The target is an archaeal protein containing the N-terminal domain of the transcription regulator PadR.

Target sequence: MVKNHLDLIILRLLKSKPRWGYEVNLEIRDRFKVYLSAGTLYPLLHSMEEKGYLQAVWEAEGGRGRKVYRITPRGEEFLTAGARAAEEFLRRIQYEAEIGPFQQKHV

Starting antibody Fv, with heavy (HC) and light (LC) chains each numbered sequentially: VH: QVQLVQSGAEVKKPGASVKVSCKASGYTFTNYDMHWVRQAPGQGLEWMGRIIPFNGSTKYAPRLQDRVTMTRDTSTSTVYMELSSLRSEDTAVYYCAREDHWSLAYWGQGTTVTVSS VL: DVVMTQSPLSLPVTLGQPASISCKSSQSLEKSEEDYMLNWFQQRPGQSPRRLIYWASDRASGVPDRFSGSGSGTDFTLKISRVEAEDVGVYYCMQSLHDTFTFGQGTRLEIK

Predicted complex (target, then binder):
């Protein structure tokens, strides 16, 4: 479910180091083998920046620079909470598989 | 250096199929997407679709999606484009092009496909 | 689909003079203030297309600096500051904002 967790994936990538948008795309393509158009990725980056999870800074002098994204402290808190929620979801699926699936509709 | 070498010219009858190959070298084949673009005689460029070589995932132009199939062979670093139910208007030069920066950075030499009526 | 419209379709130019080609899209190509997914290609007679410009204004490696791209939103321009004999060919714009790409119809540049 890579597309359902793109925000967490992006935050994980940016926690390791700041990256510009195309680098984020390359890493997602390399690690998860998912195609993202610019029209999918950049609105998501913009939304995450508006929510305060990312900060964009212009890098380079002279000519056309590039916008480099980095995770913020609020973004790190969101990543931590999201990782805990994902772990809890996986435990609930495993528990349901062991005793029966009749509660799956409520997940 | 990146090179894209395509298969040779083809002559086909209406209703047949054609399969064009594009062999890539000079880079890690599975790291970059491959696109196909065609050009009818005296006409402009038409985007046909793209394939992700790592997993074979494809996206096709809506006008062609029921007739075009793109595949790849990672062991030979080769992508293929097959066009079925050929018509005279499919006469064109067919190019493969490698994506970079959401753009088409490197182009093959082209393959002429002629569909004779 | 995003429709790309070029003008002029035929552009006779005197050697050494500037040339300008317009490309208009049916939808905005902006996804951030700095990123416009508009590309320019050159196709010389008998050759494969060659990338000149990507992201509206970024010159591809090996492309002479007499080629420049500009524009925003729906309106884009390719300029050649001084046309040389080897610039003869057809020029195409292409949007790559979405997971389907579309080309303009082409502009044939010829020397008067």
């Amino acid at each position: 479910m890579v597309k359902n967790h793109l925000d967490l994936i992006i935050l994980r990538l940016l926690k390791s180091k700041p990256r510009w948008g195309y680098e984020v795309n390359l890493e997602i393509r390399d690690r998860f083998k998912v195609y993202l158009s610019a029209g999918t990725l950049y609105p998501l980056l913009h939304s995450m920046e508006e929510k305060g999870y990312l900060q964009a800074v212009w890098e380079a002098e002279g000519g056309r620079g590039r916008k480099v994204y980095r995770i913020t402290p609020r973004g790190e808190e969101f990543l931590t909470a999201g990782a805990r929620a994902a772990e809890e979801f996986l435990r609930r699926i495993q528990y349901e598989a062991e005793i029966g699936p009749f509660q799956q509709k409520h997940v | 250096q990146v090179q894209l070498v395509q298969s040779g010219a083809e002559v086909k009858k209406p209703g047949a199929s054609v399969k064009v190959s594009c062999k890539a070298s000079g880079y890690t084949f599975t790291n970059y997407d491959m696109h196909w673009v065609r050009q009818a005689p005296g006409q402009g460029l038409e985007w046909m679709g793209r394939i992700i070589p790592f997993n074979g995932s494809t996206k096709y132009a809506p006008r062609l999606q029921d007739r075009v199939t793109m595949t790849r062979d990672t062991s030979t670093s080769t992508v293929y484009m097959e066009l079925s139910s050929l018509r005279s208007e499919d006469t064109a030069v067919y190019y493969c092009a490698r994506e970079d920066h959401w753009s088409l950075a490197y182009w093959g030499q082209g393959t002429t496909v002629t569909v004779s009526s | 689909d995003v429709v790309m419209t070029q003008s002029p379709l035929s552009l006779p130019v005197t050697l050494g003079q500037p040339a300008s080609i317009s490309c208009k899209s049916s939808q905005s190509l902006e996804k951030s203030e700095e990123d416009y997914m508009l590309n320019w290609f050159q196709q010389r007679p008998g050759q494969s297309p060659r990338r000149l410009i990507y992201w509206a204004s970024d010159r591809a490696s090996g492309v002479p600096d007499r080629f420049s791209g500009s524009g925003s939103g729906t309106d884009f321009t390719l300029k050649i500051s001084r046309v040389e004999a080897e610039d003869v060919g057809v020029y195409y714009c292409m949007q790559s904002l979405h997971d389907t790409f579309t080309f303009g119809q082409g502009t044939r540049l010829e020397i008067k």

All structures and binding effects described here are computed, not measured.

The first candidate, LC E34G, ranks far lower than the starting design, which serves as the baseline. In CDR-L1, LC Glu34 rests against target Trp58 while its backbone hydrogen-bonds to target Arg64. With glycine, no reliable binding arrangement emerges. Removing the side chain may both cost the tryptophan contact and make the loop too flexible.

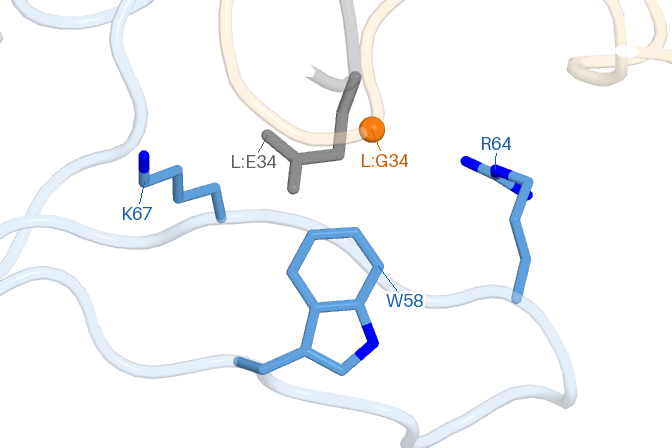
LC E34G is shown with the old side chain in gray, the new residue in orange, and target Trp58, Arg64 and Lys67 in blue. The close-ups each come from a single predicted structure, whose polar contacts are dashed; the text goes by what most predictions agree on, which may be fewer bonds.

With LC D35L, predicted affinity falls sharply. LC Asp35, next along the loop, forms a salt bridge with target Arg64 and lies against target Tyr42, whereas the leucine variant cannot be placed with confidence. Leucine is similar in size but uncharged, so the missing ion pair is a likely cause.

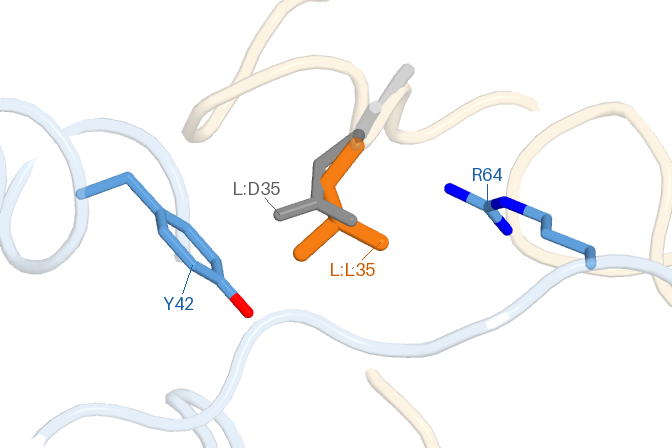
LC D35L is overlaid on the baseline pose beside target Tyr42 and Arg64.

LC H98R greatly underperforms the baseline in silico. LC His98, in CDR-L3, only grazes target Tyr35 and Ser37, and the arginine variant's position on the target is uncertain. Such faint contacts do not explain so large a loss.

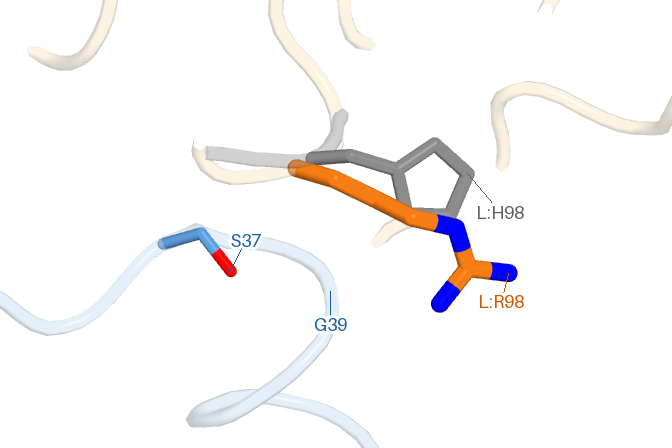
LC H98R is superimposed on the baseline pose near target Ser37 and Gly39.

The modelled interaction gets much weaker with LC W55V. In CDR-L2, LC Trp55 lies against target Trp20 and Tyr22; the valine variant yields no trustworthy complex. A small branched side chain probably cannot cover this aromatic pair as an indole ring does.

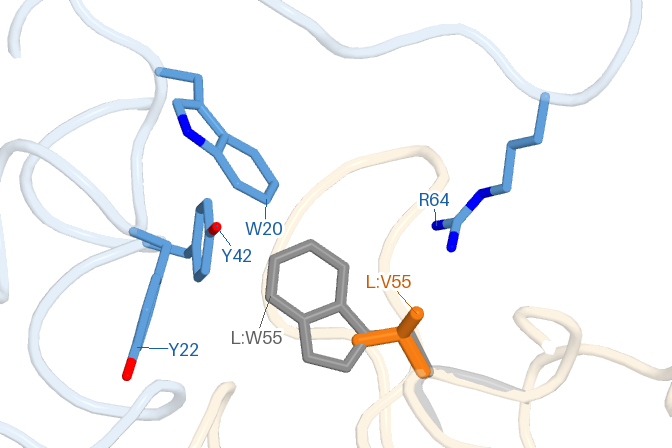
LC W55V is laid onto the baseline pose with target Trp20, Tyr22, Tyr42 and Arg64.

With LC K31A, predicted affinity rises sharply, and this candidate becomes the baseline. LC Lys31 in CDR-L1 contacts target Gly39 and Tyr42, while alanine keeps only the tyrosine contact. The lysine has no salt-bridge partner on the target, so the gain may come from removing a long, charged side chain that is costly to bury against this helix.

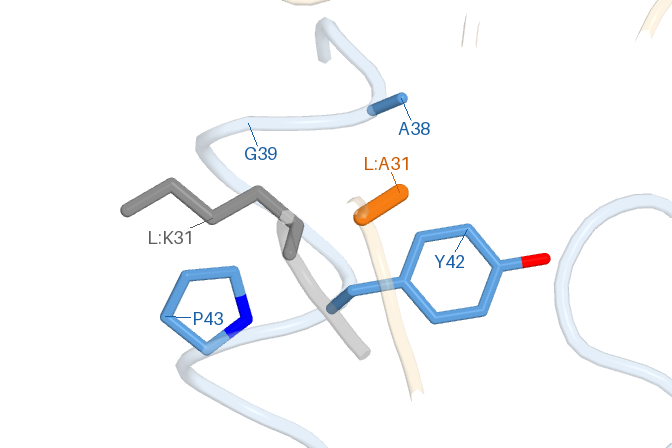
LC K31A appears beside target Ala38, Gly39, Tyr42 and Pro43.

LC M37S ranks far below the new baseline. LC Met37, also in CDR-L1, touches target Ala38, but serine makes no lasting contact, and LC Asp58 also stops packing against target Arg64. Serine appears too short and polar to replace methionine against the alanine methyl group.

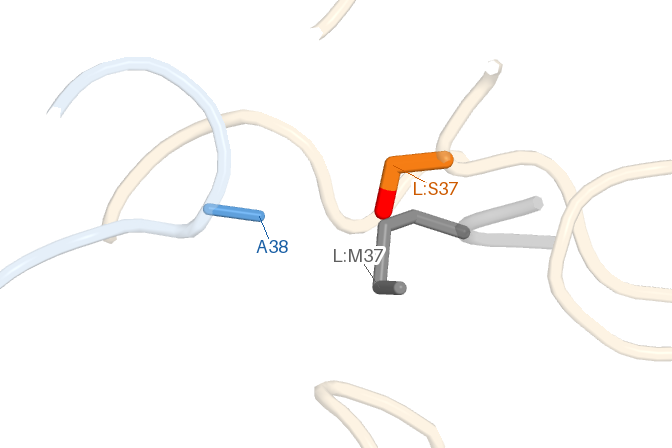
LC M37S is shown with target Ala38.

LC E34L leaves predicted affinity essentially unchanged and is not retained. Both glutamate and leucine lean on target Trp58, and leucine adds a backbone hydrogen bond to target Arg64 that the current baseline lacks. Taken with the glycine result on the earlier baseline, this suggests that the position needs a side chain for packing or loop shape more than it needs a charge.

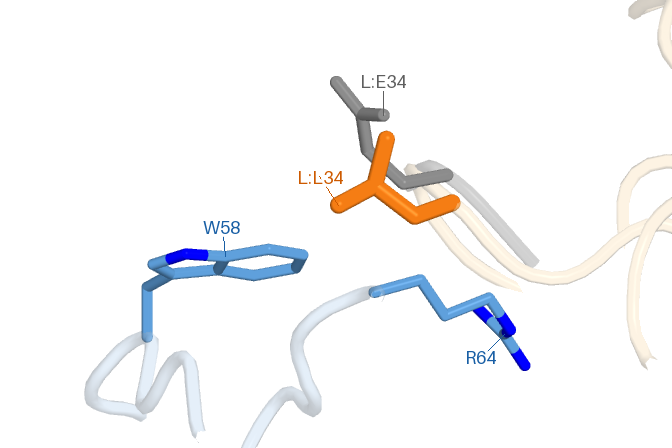
LC E34L is drawn with target Trp58 and Arg64.

HC D33L outperforms the baseline in silico and is carried forward alongside LC K31A. In CDR-H1, HC Asp33 forms a salt bridge with target Arg29 and contacts target Tyr35. Leucine gives up the salt bridge and keeps the tyrosine contact. A nonpolar surface against the ring may be worth more here than an ion pair, whose partners must shed water to meet.

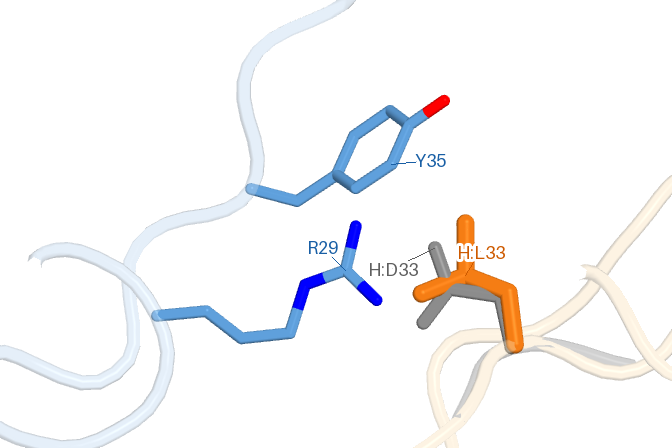
HC D33L appears with target Arg29 and Tyr35.

The candidate carrying HC D100A ranks level with the baseline, which stays in place. HC Asp100 in CDR-H3 hydrogen-bonds to target Tyr22, which alanine scarcely reaches. That bond seems to contribute little overall.

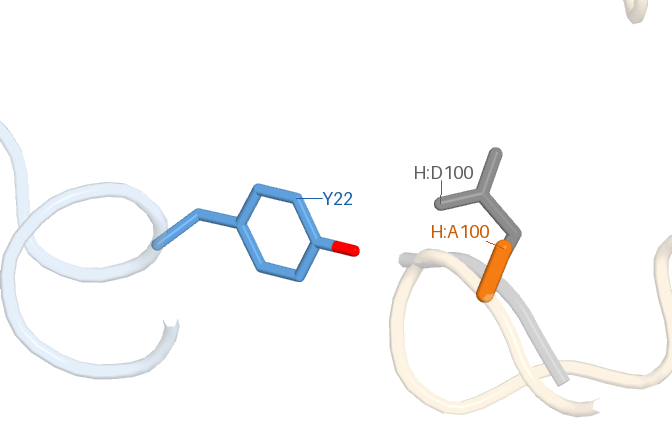
HC D100A is shown beside target Tyr22.

With HC W102F, the modelled interaction is about as strong as before, and tryptophan stays. HC Trp102 in CDR-H3 nestles among target Tyr22, Asn25, Ser37, Ala38, Leu41 and Tyr42 and hydrogen-bonds to the backbone of target Leu36. Phenylalanine preserves the packing but loses that bond, and the one from HC Asp100 to target Tyr22 also disappears. Aromatic filling of this site apparently matters more than either bond.

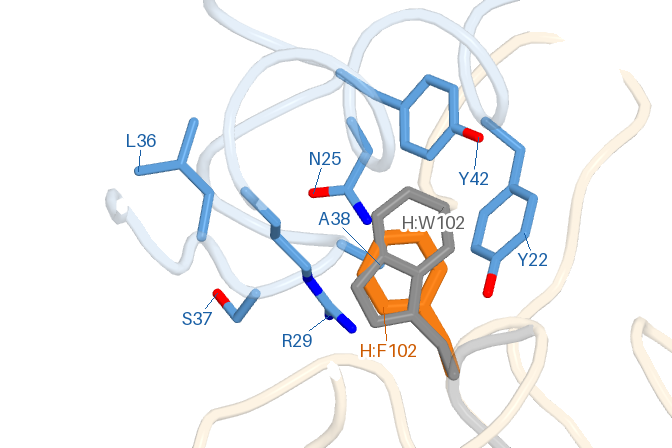
HC W102F sits among target Tyr22, Asn25, Arg29, Leu36, Ser37, Ala38 and Tyr42.

LC E33Q matches the baseline in silico and is set aside. LC Glu33 in CDR-L1 merely brushes target Trp58 and Lys67, while glutamine settles against that tryptophan. Neither the charge nor the closer contact seems decisive.

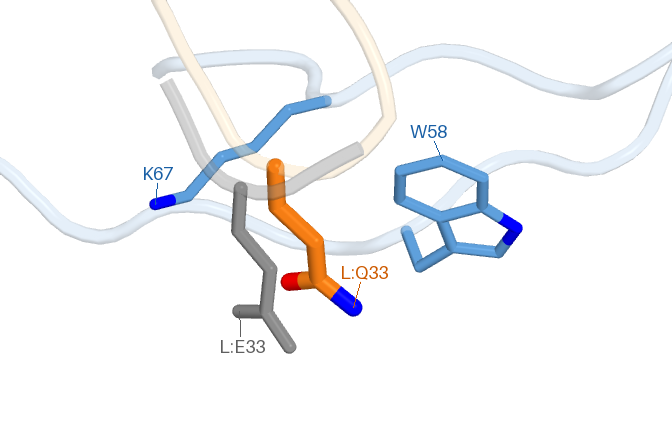
LC E33Q is drawn near target Trp58 and Lys67.

Predicted affinity holds roughly steady with HC E99Y, so the baseline is kept. HC Glu99 in CDR-H3 both touches and hydrogen-bonds to target Tyr35. The incoming tyrosine only skims target Leu36 and Ser37, while LC His98 gains a contact with target Gly39. These changes may offset each other, or each may be minor.

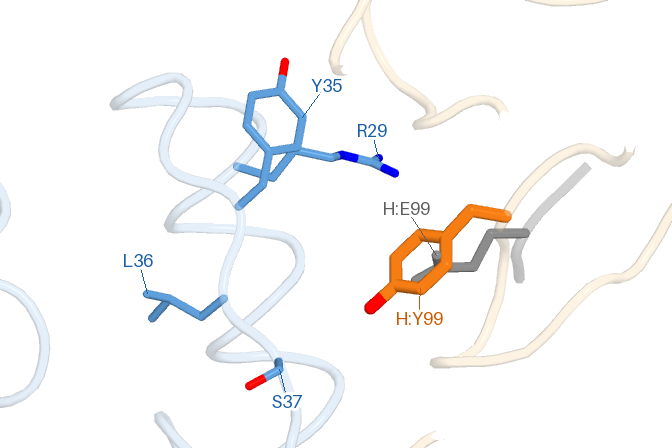
HC E99Y appears with target Arg29, Tyr35, Leu36 and Ser37.

HC N31P ranks higher and joins the baseline. HC Asn31 in CDR-H1 has only a glancing contact with target Arg29. Proline packs against that arginine, and its backbone hydrogen-bonds to target Tyr35, although HC Asp100 loses its bond to target Tyr22. The proline ring may supply packing surface while holding the loop in a suitable shape.

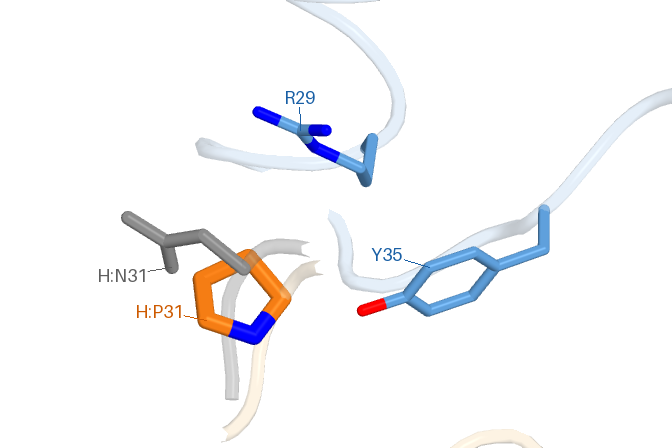
HC N31P is shown with target Arg29 and Tyr35.

LC L97M makes no appreciable difference to the modelled interaction and is not adopted. LC Leu97 in CDR-L3 contacts target Ala38 and Gly39; methionine keeps only the latter. Both form a backbone-to-backbone hydrogen bond with that glycine, which may explain why the exchange is tolerated.

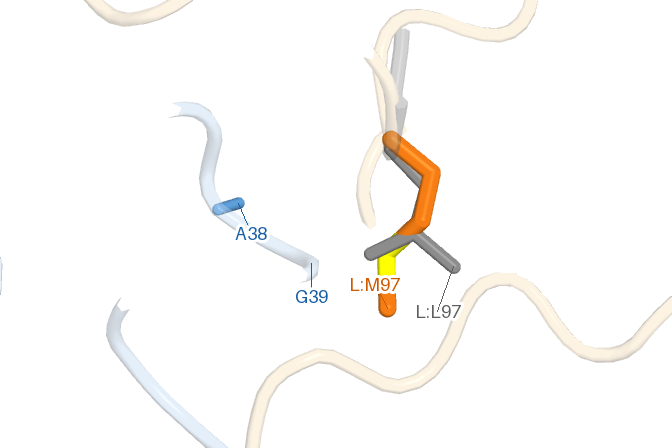
LC L97M lies beside target Ala38 and Gly39.

HC Y32E ranks about even with the baseline and is not carried forward. HC Tyr32 in CDR-H1 hardly meets target Arg29, whereas glutamate forms a salt bridge with it. LC Ala31 also gains contact with target Ala38, and LC Trp55 with target Tyr42. As at HC position 33, pairing a charge with this arginine seems to offer little net benefit.

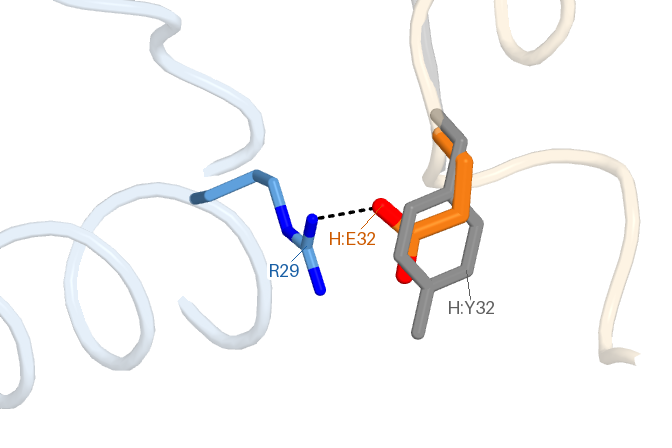
HC Y32E is drawn with target Arg29.

The best design overall combines the substitutions LC K31A, HC D33L and HC N31P. It ranks far higher than the start, and its interface is predicted with confidence.

Final sequence: VH: QVQLVQSGAEVKKPGASVKVSCKASGYTFTPYLMHWVRQAPGQGLEWMGRIIPFNGSTKYAPRLQDRVTMTRDTSTSTVYMELSSLRSEDTAVYYCAREDHWSLAYWGQGTTVTVSS VL: DVVMTQSPLSLPVTLGQPASISCKSSQSLEASEEDYMLNWFQQRPGQSPRRLIYWASDRASGVPDRFSGSGSGTDFTLKISRVEAEDVGVYYCMQSLHDTFTFGQGTRLEIK

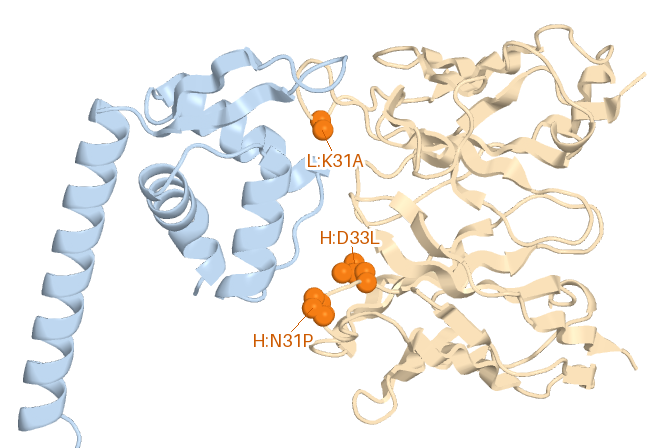
The final complex shows the target in pale blue and the binder in pale orange, with side chains that differ from the start as orange spheres.

Against this target, the predictions favor a binder built around aromatic and nonpolar packing. HC position 102 carries the broadest contact and accepts either tryptophan or phenylalanine. LC Trp55 covers target Trp20 and Tyr22, LC Met37 reaches target Ala38, and leucine or methionine at LC position 97 maintains the backbone bond to target Gly39. Around target Arg29 and Tyr35, proline at HC position 31 and leucine at HC position 33 are preferred to the polar originals, while a small, neutral alanine suits LC position 31 beside target Tyr42. The charge that appears most worth keeping is LC Asp35, which joins LC Asp58 in pairing with target Arg64.

The predictions disfavor shrinking LC Trp55 to valine or LC Met37 to serine, replacing LC Asp35 with leucine, and placing arginine at LC position 98. They also disfavor glycine at LC position 34, where glutamate or leucine can meet target Trp58. An additional hydrogen bond or salt bridge does not by itself ensure higher predicted affinity.